# Changing a minibinder against a bacterial redoxin domain-containing protein

Target, the redoxin domain-containing protein: MTERKVIPTGRKVKDFRLKDQDGEDFRLAAYRGNRILLSFHPLAWTPVCALQMKDLEKKYRTFQKFNTLAVGLSVDSVPCKAAWAKSMKLRHTRILADFWPHGGVAKSLGILRPEGFSERANILLDETGNVVFTKVYLIRQVPDLSEILAVLGA

Starting binder, 68 residues: MNPSPEEIAEGKKIYAKYKKKLAKAKTPEEWAKLYQEFELEAPKNEFGLIMGHQLFYEVAKRNFGIDI

Here is the predicted structure of the unmutated complex.
Amino acid sequence: MTERKVIPTGRKVKDFRLKDQDGEDFRLAAYRGNRILLSFHPLAWTPVCALQMKDLEKKYRTFQKFNTLAVGLSVDSVPCKAAWAKSMKLRHTRILADFWPHGGVAKSLGILRPEGFSERANILLDETGNVVFTKVYLIRQVPDLSEILAVLGA
Amino acid sequence: MNPSPEEIAEGKKIYAKYKKKLAKAKTPEEWAKLYQEFELEAPKNEFGLIMGHQLFYEVAKRNFGIDI
């Protein structure tokens, strides 16, 4: 019996591999040397989740300037991510399918809900994979990226 | 988006299938298992994908109090 608790600052996130919307691998450890924003949302195809992902896309150049890769994550499948990314016209932002094992990455970070989908959460990793910002939002709250940009030095 | 009558009909079949299955889902775990099944089937039909997601959200709210 394990109590769920979001990963705190100072902890190192274990490596993982997930597919993005194009079926391409994302392996966390391959991006050592970059800061990584892991931006979790409950499910695809809701207005709040779409605004969250579109906000990441709008800030792509700013994240790039601060040596940061921002990726979206949820339990939705690769084919769902493909259709959804196309509908949102994402050109740079990868959205990762935490589908199998179901919500495995979210669970390892303490943000898989009992209902079987992720909390809305932003978890920012430094260049060595350590958590430097972590926040769980209300399910219907669009995260304000300005708080992330402040941590990055913007 | 301009779905054909055939695409609409197929999407409605997906919706009806999962509505029936979800009526029997008593726990969030059963809901999640059905969601995984739906997510493998529905993307072939965008109309069914969108409508099915709305169905899953309505059930999550109604049965488990989760307003996504």
């Amino acid at each position: 019996m394990t109590e769920r608790k979001v990963i705190p600052t100072g902890r190192k996130v274990k490596d993982f591999r997930l597919k993005d919307q194009d079926g391409e691998d994302f392996r966390l450890a391959a991006y050592r040397g970059n800061r990584i924003l892991l931006s979790f949302h409950p499910l695809a195809w809701t207005p709040v989740c779409a605004l969250q992902m579109k906000d990441l896309e709008k800030k792509y150049r700013t994240f790039q300037k601060f040596n940061t890769l921002a990726v979206g994550l949820s339990v939705d499948s690769v084919p769902c991510k493909a259709a959804w990314a196309k509908s949102m016209k994402l050109r740079h932002t990868r959205i990762l399918a935490d589908f199998w094992p179901h919500g495995g990455v979210a669970k390892s970070l303490g943000i898989l809900r009992p209902e079987g989908f992720s909390e809305r959460a932003n978890i920012l990793l430094d260049e060595t994979g350590n958590v430097v910002f972590t926040k769980v939002y209300l399910i219907r709250q669009v995260p304000d990226l300005s708080e992330i940009l402040a941590v990055l030095g913007a | 988006m301009n779905p054909s009558p055939e695409e609409i009909a197929e999407g409605k079949k997906i919706y009806a299938k999962y509505k029936k299955k979800l009526a029997k889902a008593k726990t969030p775990e059963e809901w999640a298992k059905l969601y995984q099944e739906f997510e493998l089937e529905a993307p072939k039909n965008e109309f069914g994908l969108i409508m099915g997601h709305q169905l899953f959200y309505e059930v999550a709210k109604r049965n488990f109090g989760i307003d996504i």

The site consisted mostly of target loops. The binder's second helix lay against target Leu43, Asp76, Ser77, Phe99 and His102, while its third helix met target Leu43, Trp45 and Thr46. The binder's tail, a terminal loop, reached target Glu115, Phe117 and Arg140.

All structures and binding effects here came from computation, not measurement. Each mutant was made from, and compared with, the incumbent, meaning the best design so far. Changed residues always belong to the binder.

## Q36N/I68P

Gln36, in the second helix, hydrogen-bonded to target His102 and the backbone of Phe99. Ile68, in the tail, touched target Leu43 and Phe117. With Q36N/I68P, the complex was predicted to be less stable. No reliable pose emerged, though the shorter asparagine may have fallen short of glutamine's partners.

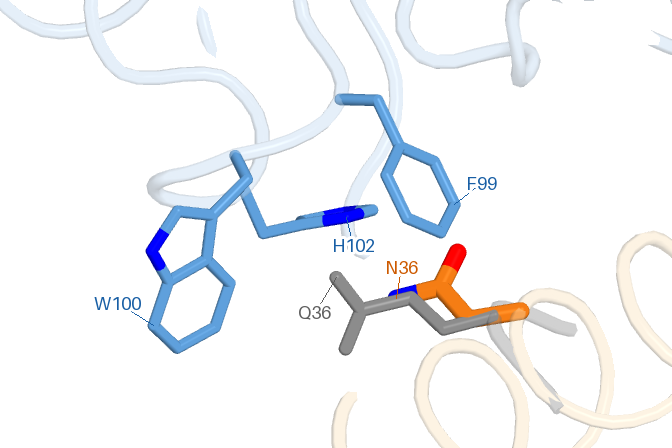
Q36N laid onto the earlier pose, with the old side chain gray, the new one orange, and target Phe99, Trp100 and His102 blue. These views use one predicted model apiece and draw its polar contacts as dashes; a bond that most other predictions lack is treated as absent in the text.

## Q36V/H53W

Gln36 bridged target Phe99 and His102, and the third helix's His53 rested on target Trp45. Introducing Q36V/H53W lowered predicted binding. The mutant could not be placed with confidence. Valine's side chain cannot hydrogen-bond and tryptophan needs more room, so either might have been responsible.

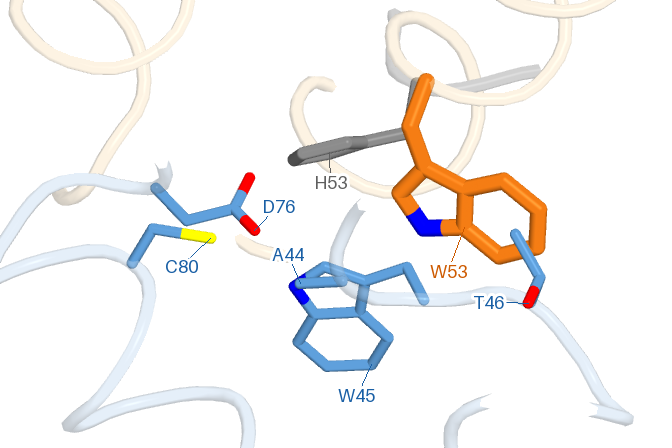
H53W laid onto the earlier pose, near target Trp45, Asp76 and Cys80.

## A32M/I68L

Ala32, in the second helix, only grazed target His102, Glu115 and Gly116, while binder Ile68 met target Leu43 and Phe117. By the model's reckoning, A32M/I68L was a far stronger binder, and it became the incumbent.

Met32 settled against target His102 and Gly116, whereas Leu68 kept only target Phe117. Methionine's long, flexible side chain plausibly filled space that alanine had left empty, although neither change was tested alone.

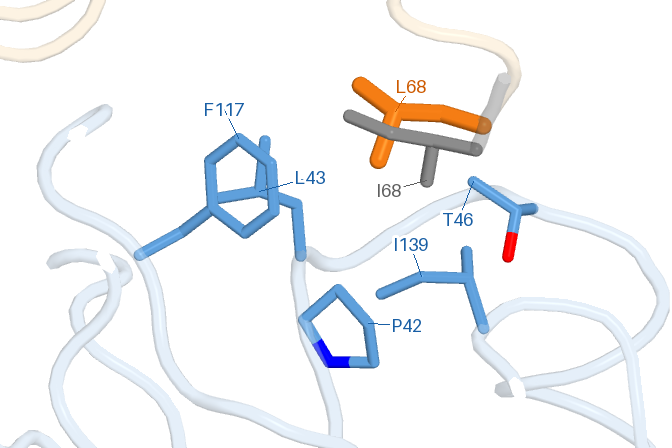
I68L beside target Leu43, Phe117 and Ile139.

## P28L/E39D

In the second helix, Pro28 touched target Glu115. Glu39 lay against target Cys80 and the like-charged Asp76, and hydrogen-bonded with target Ser77. When P28L/E39D was modeled, the complex was destabilized.

Leu28 still met target Glu115. Asp39 still bonded to target Ser77 but lost the packing against Asp76 and Cys80, and several contacts elsewhere lapsed. Shortening the acid probably sacrificed fit without relieving the repulsion.

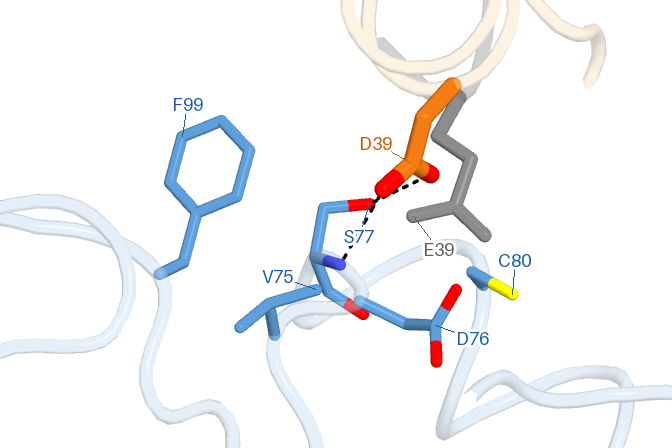
E39D beside target Asp76, Ser77 and Cys80.

## M32T/H53L

Met32 lay against target His102 and Gly116, and binder His53 against target Trp45. For M32T/H53L, predicted binding went down sharply. Leu53 retained its partner, while Thr32 kept target His102, lost Gly116 and bonded to the backbone of Glu115. The new hydrogen bond apparently could not offset losing methionine's reach, histidine's ring, or both.

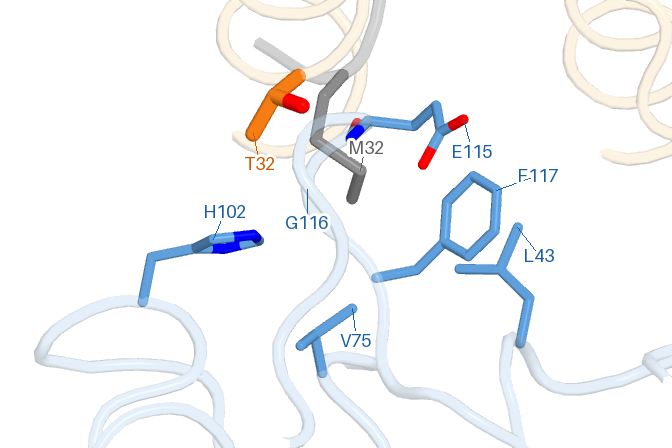
M32T among target His102, Glu115 and Gly116.

## Q36W/Y57A

Gln36 hydrogen-bonded to target His102. Tyr57, in the third helix, nestled against target Leu43 and Thr46 and bonded to the backbone of Ala44. Once the binder acquired Q36W/Y57A, the modeled complex was far less stable.

Trp36 met target Phe99 and Trp100 but left His102, and Ala57 made no lasting contact. Each change removed a hydrogen bond, so both may have contributed.

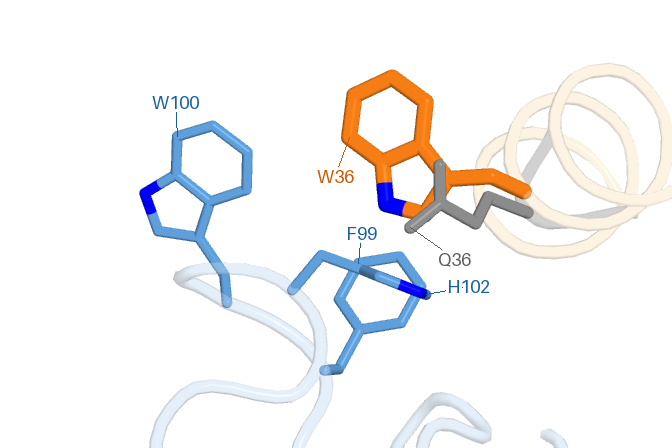
Q36W beside target Phe99, Trp100 and His102.

## Q36H/L40H/E46Q

Gln36 and Leu40, a helical turn apart, shared target Phe99, while binder Glu46 brushed target Trp45 and Ser87. Introducing Q36H/L40H/E46Q greatly lowered computed binding.

His36 preserved the hydrogen bond to target His102 and Gln46 stayed peripheral, but His40 lost steady contact with the target. One likely cost was removing a nonpolar partner from the ring of target Phe99.

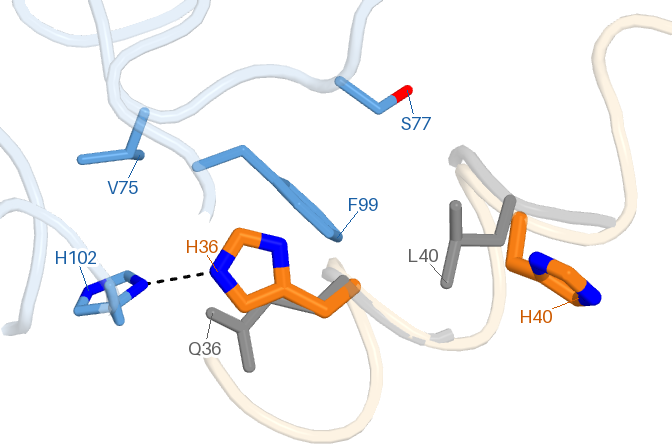
Q36H and L40H near target Val75, Phe99 and His102.

## L40V/E46A/I50L

Leu40 touched target Phe99. In the third helix, Ile50 leaned on target Trp45, which binder Glu46 skimmed. The model rated L40V/E46A/I50L a far weaker binder than the incumbent.

Val40 scarcely reached target Phe99, Ala46 had no consistent partner, and Leu50 stayed on target Trp45. Valine is nonpolar too, suggesting that length also mattered at position 40.

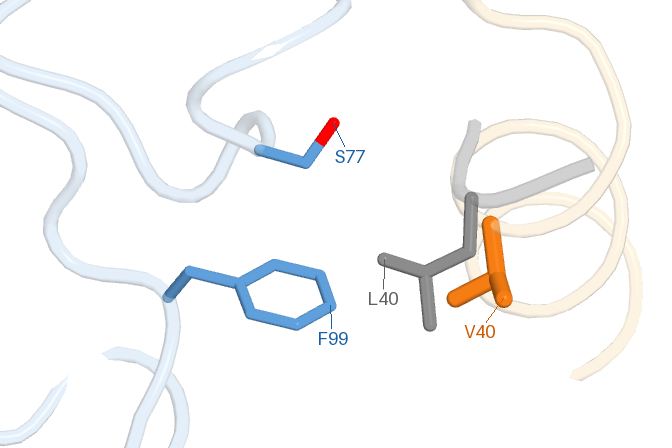
L40V near target Ser77 and Phe99.

## Y35F/F64Y/L68I

The second helix's Tyr35 touched target Leu43 and hydrogen-bonded to Asp76. Binder Phe64 had no regular target partner, and Leu68 met target Phe117. When Y35F/F64Y/L68I was modeled, the complex was stabilized, making this mutant the incumbent.

Phe35 kept target Leu43 but gave up Asp76, and Tyr64 remained unengaged. The restored Ile68 reached both target Leu43 and Phe117. Binder Met32 also gained target Phe117, and binder Pro43 gained target Cys80. Better nonpolar packing may have outweighed the lost hydrogen bond, since such bonds must repay the cost of stripping water from both partners. No single change could be credited.

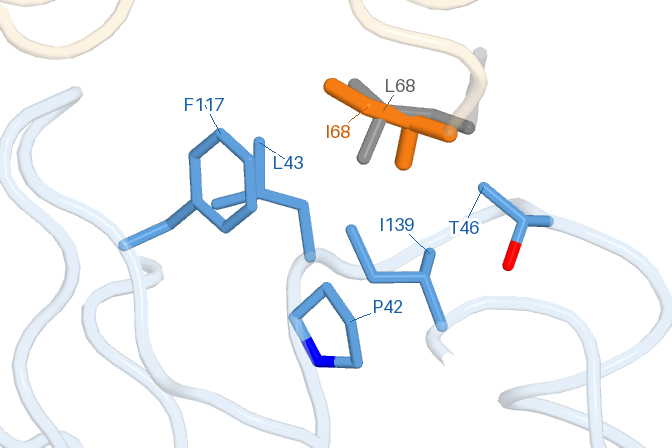
L68I beside target Leu43, Phe117 and Ile139.

## W31M/M32A

In the second helix, Trp31 rested on target Leu43, and Met32 spanned target His102, Gly116 and Phe117. With W31M/M32A, predicted binding fell steeply. There was no trustworthy pose, but shrinking adjacent side chains could have hollowed out the interface.

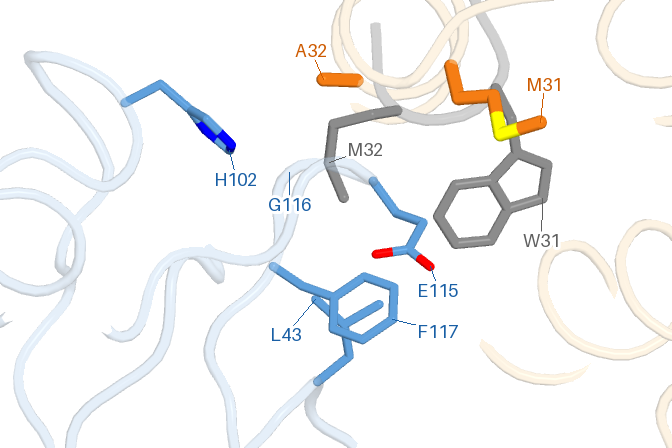
W31M/M32A laid onto the earlier pose, near target Leu43, His102 and Phe117.

## E30D/W31M/M32A

Glu30 had no steady hold on the target, whereas Trp31 and Met32 covered the patch around target Leu43 and Phe117. With E30D/W31M/M32A, the complex was expected to be far less stable. The pose was again uncertain, and shortening an outlying acid evidently did not rescue the other two changes.

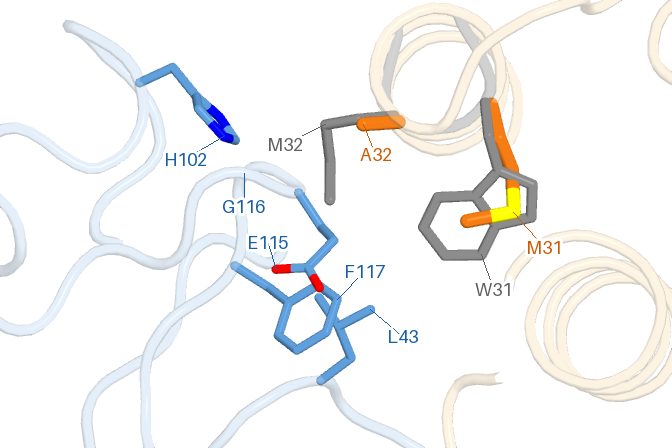
W31M and M32A laid onto the earlier pose, near target Leu43, Gly116 and Phe117.

## E29K/W31M/Y57L

Glu29 made no lasting target contact, while Trp31 and Tyr57 both touched target Leu43. Introducing E29K/W31M/Y57L lowered predicted binding drastically. No dependable pose was available to explain this, though losing two aromatic rings around target Leu43 was a plausible cause.

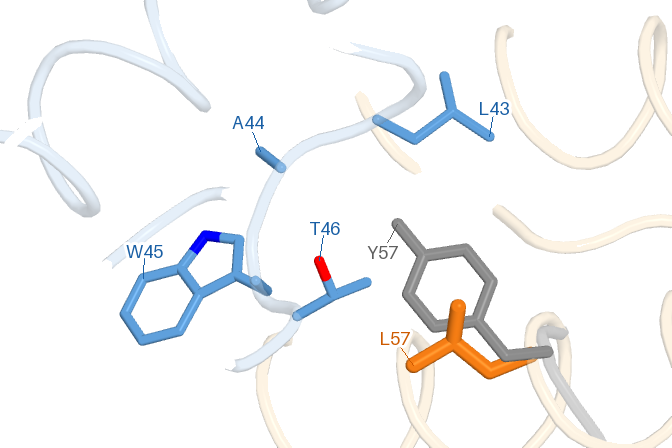
Y57L laid onto the earlier pose, beside target Leu43, Ala44 and Thr46.

## Y15S/W31M/M32A

Tyr15, in the first helix, had no consistent target partner. Trp31 met target Leu43, and Met32 met target His102, Gly116 and Phe117. By the model's estimate, Y15S/W31M/M32A bound far more weakly than the incumbent.

Ser15 stayed unengaged, Met31 moved to target Phe117, and Ala32 merely brushed target Pro114, Glu115 and Gly116. The unchanged binder Tyr57 lost target Leu43 and its bond to Ala44, suggesting that the disturbance spread between helices.

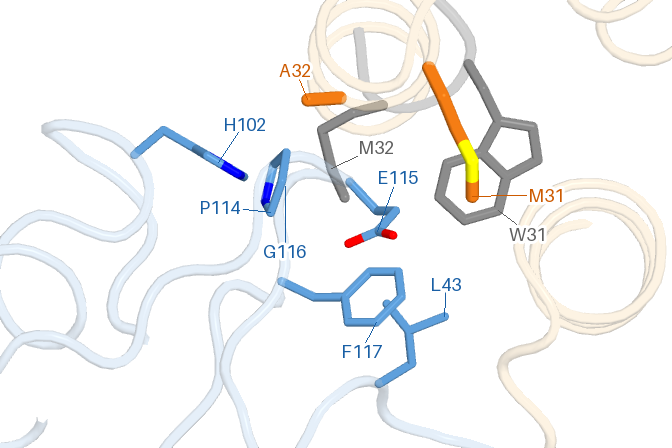
W31M and M32A near target Leu43, Pro114 and Phe117.

## M32A/Q36V/Y57L

Met32 and Gln36 shared target His102, and Tyr57 bonded to the backbone of target Ala44. For M32A/Q36V/Y57L, computed binding dropped heavily. The placement was unresolved, but losing methionine's bulk along with two hydrogen-bonding side chains probably removed too much support.

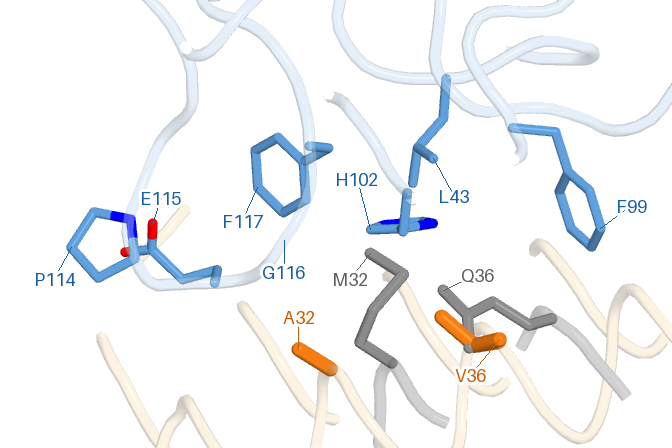
M32A and Q36V laid onto the earlier pose, near target Phe99, His102 and Gly116.

## W31M/Q36V

Trp31 contacted target Leu43, and Gln36 held target Phe99 and His102. Given W31M/Q36V, the predicted complex was far less stable.

The binder shifted. Met31 only skimmed target Glu115, Val36 touched target His102 without a hydrogen bond, and binder Glu39 lost its bonds to target Ser77. New contacts elsewhere did not compensate, so the original pair may have helped seat the second helix.

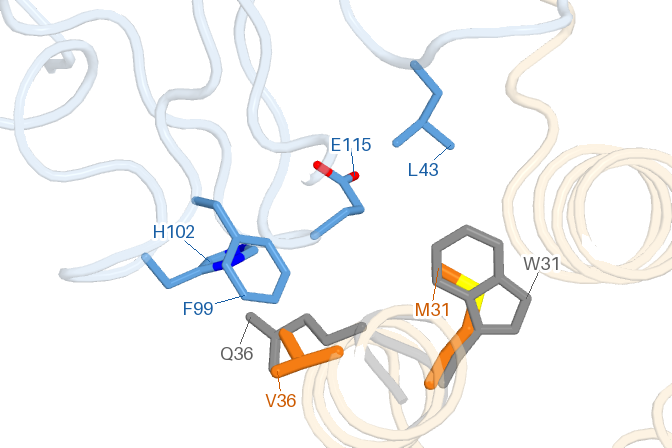
W31M/Q36V near target Leu43, Phe99, His102 and Glu115.

## L40F/I50L/D67E

Leu40 touched target Phe99, Ile50 touched target Trp45, and the tail's Asp67 formed a salt bridge with target Arg140. When L40F/I50L/D67E was modeled, the complex was strongly destabilized.

All three replacements kept their partners, so their own contacts did not explain the result. Elsewhere, binder Met32 lost target Phe117 and binder Pro43 lost target Cys80, perhaps reflecting a poorer overall fit.

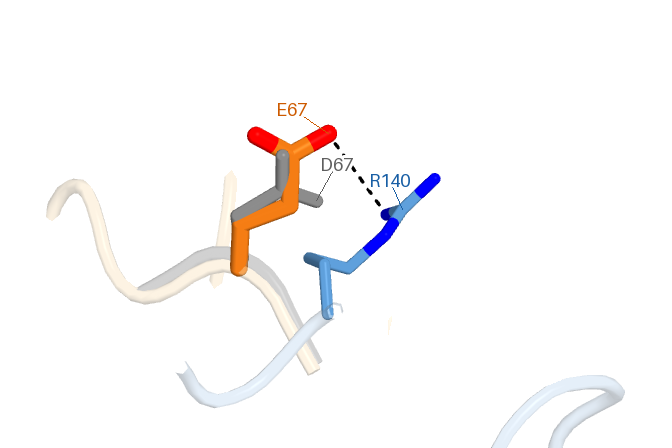
D67E beside target Arg140.

## The final design and what this target wants

The best design was the Y35F/F64Y/L68I mutant. It differed from the start by A32M/Y35F/F64Y and was predicted to bind far better, with a confidently modeled interface.

Final binder: MNPSPEEIAEGKKIYAKYKKKLAKAKTPEEWMKLFQEFELEAPKNEFGLIMGHQLFYEVAKRNYGIDI

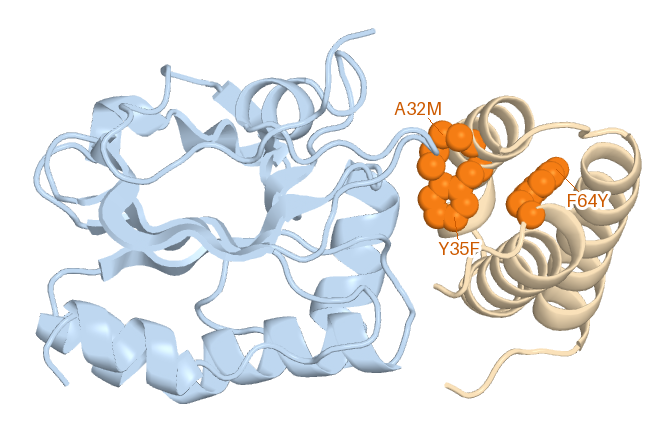
The final complex, with the target pale blue, the binder pale orange, and side chains that differ from the start as orange spheres.

The predictions favored nonpolar cover for target Leu43 and Phe117, supplied by binder Trp31, Phe35, Ile66 and Ile68, with a long, flexible Met32 also reaching target His102 and Gly116. Binder Leu40 suited target Phe99, while binder Leu49, Ile50 and His53 gathered around target Trp45.

The favored polar contacts joined binder Gln36 to target His102, binder Glu39 to target Ser77, binder Tyr57 to the backbone of target Ala44, and binder Asp67 to target Arg140.

The predictions argued against shrinking binder positions 31, 32, 39 or 57, and against replacing Gln36 or Leu40, even with similar residues. Because every mutant combined changes, these preferences for individual positions remain inferences.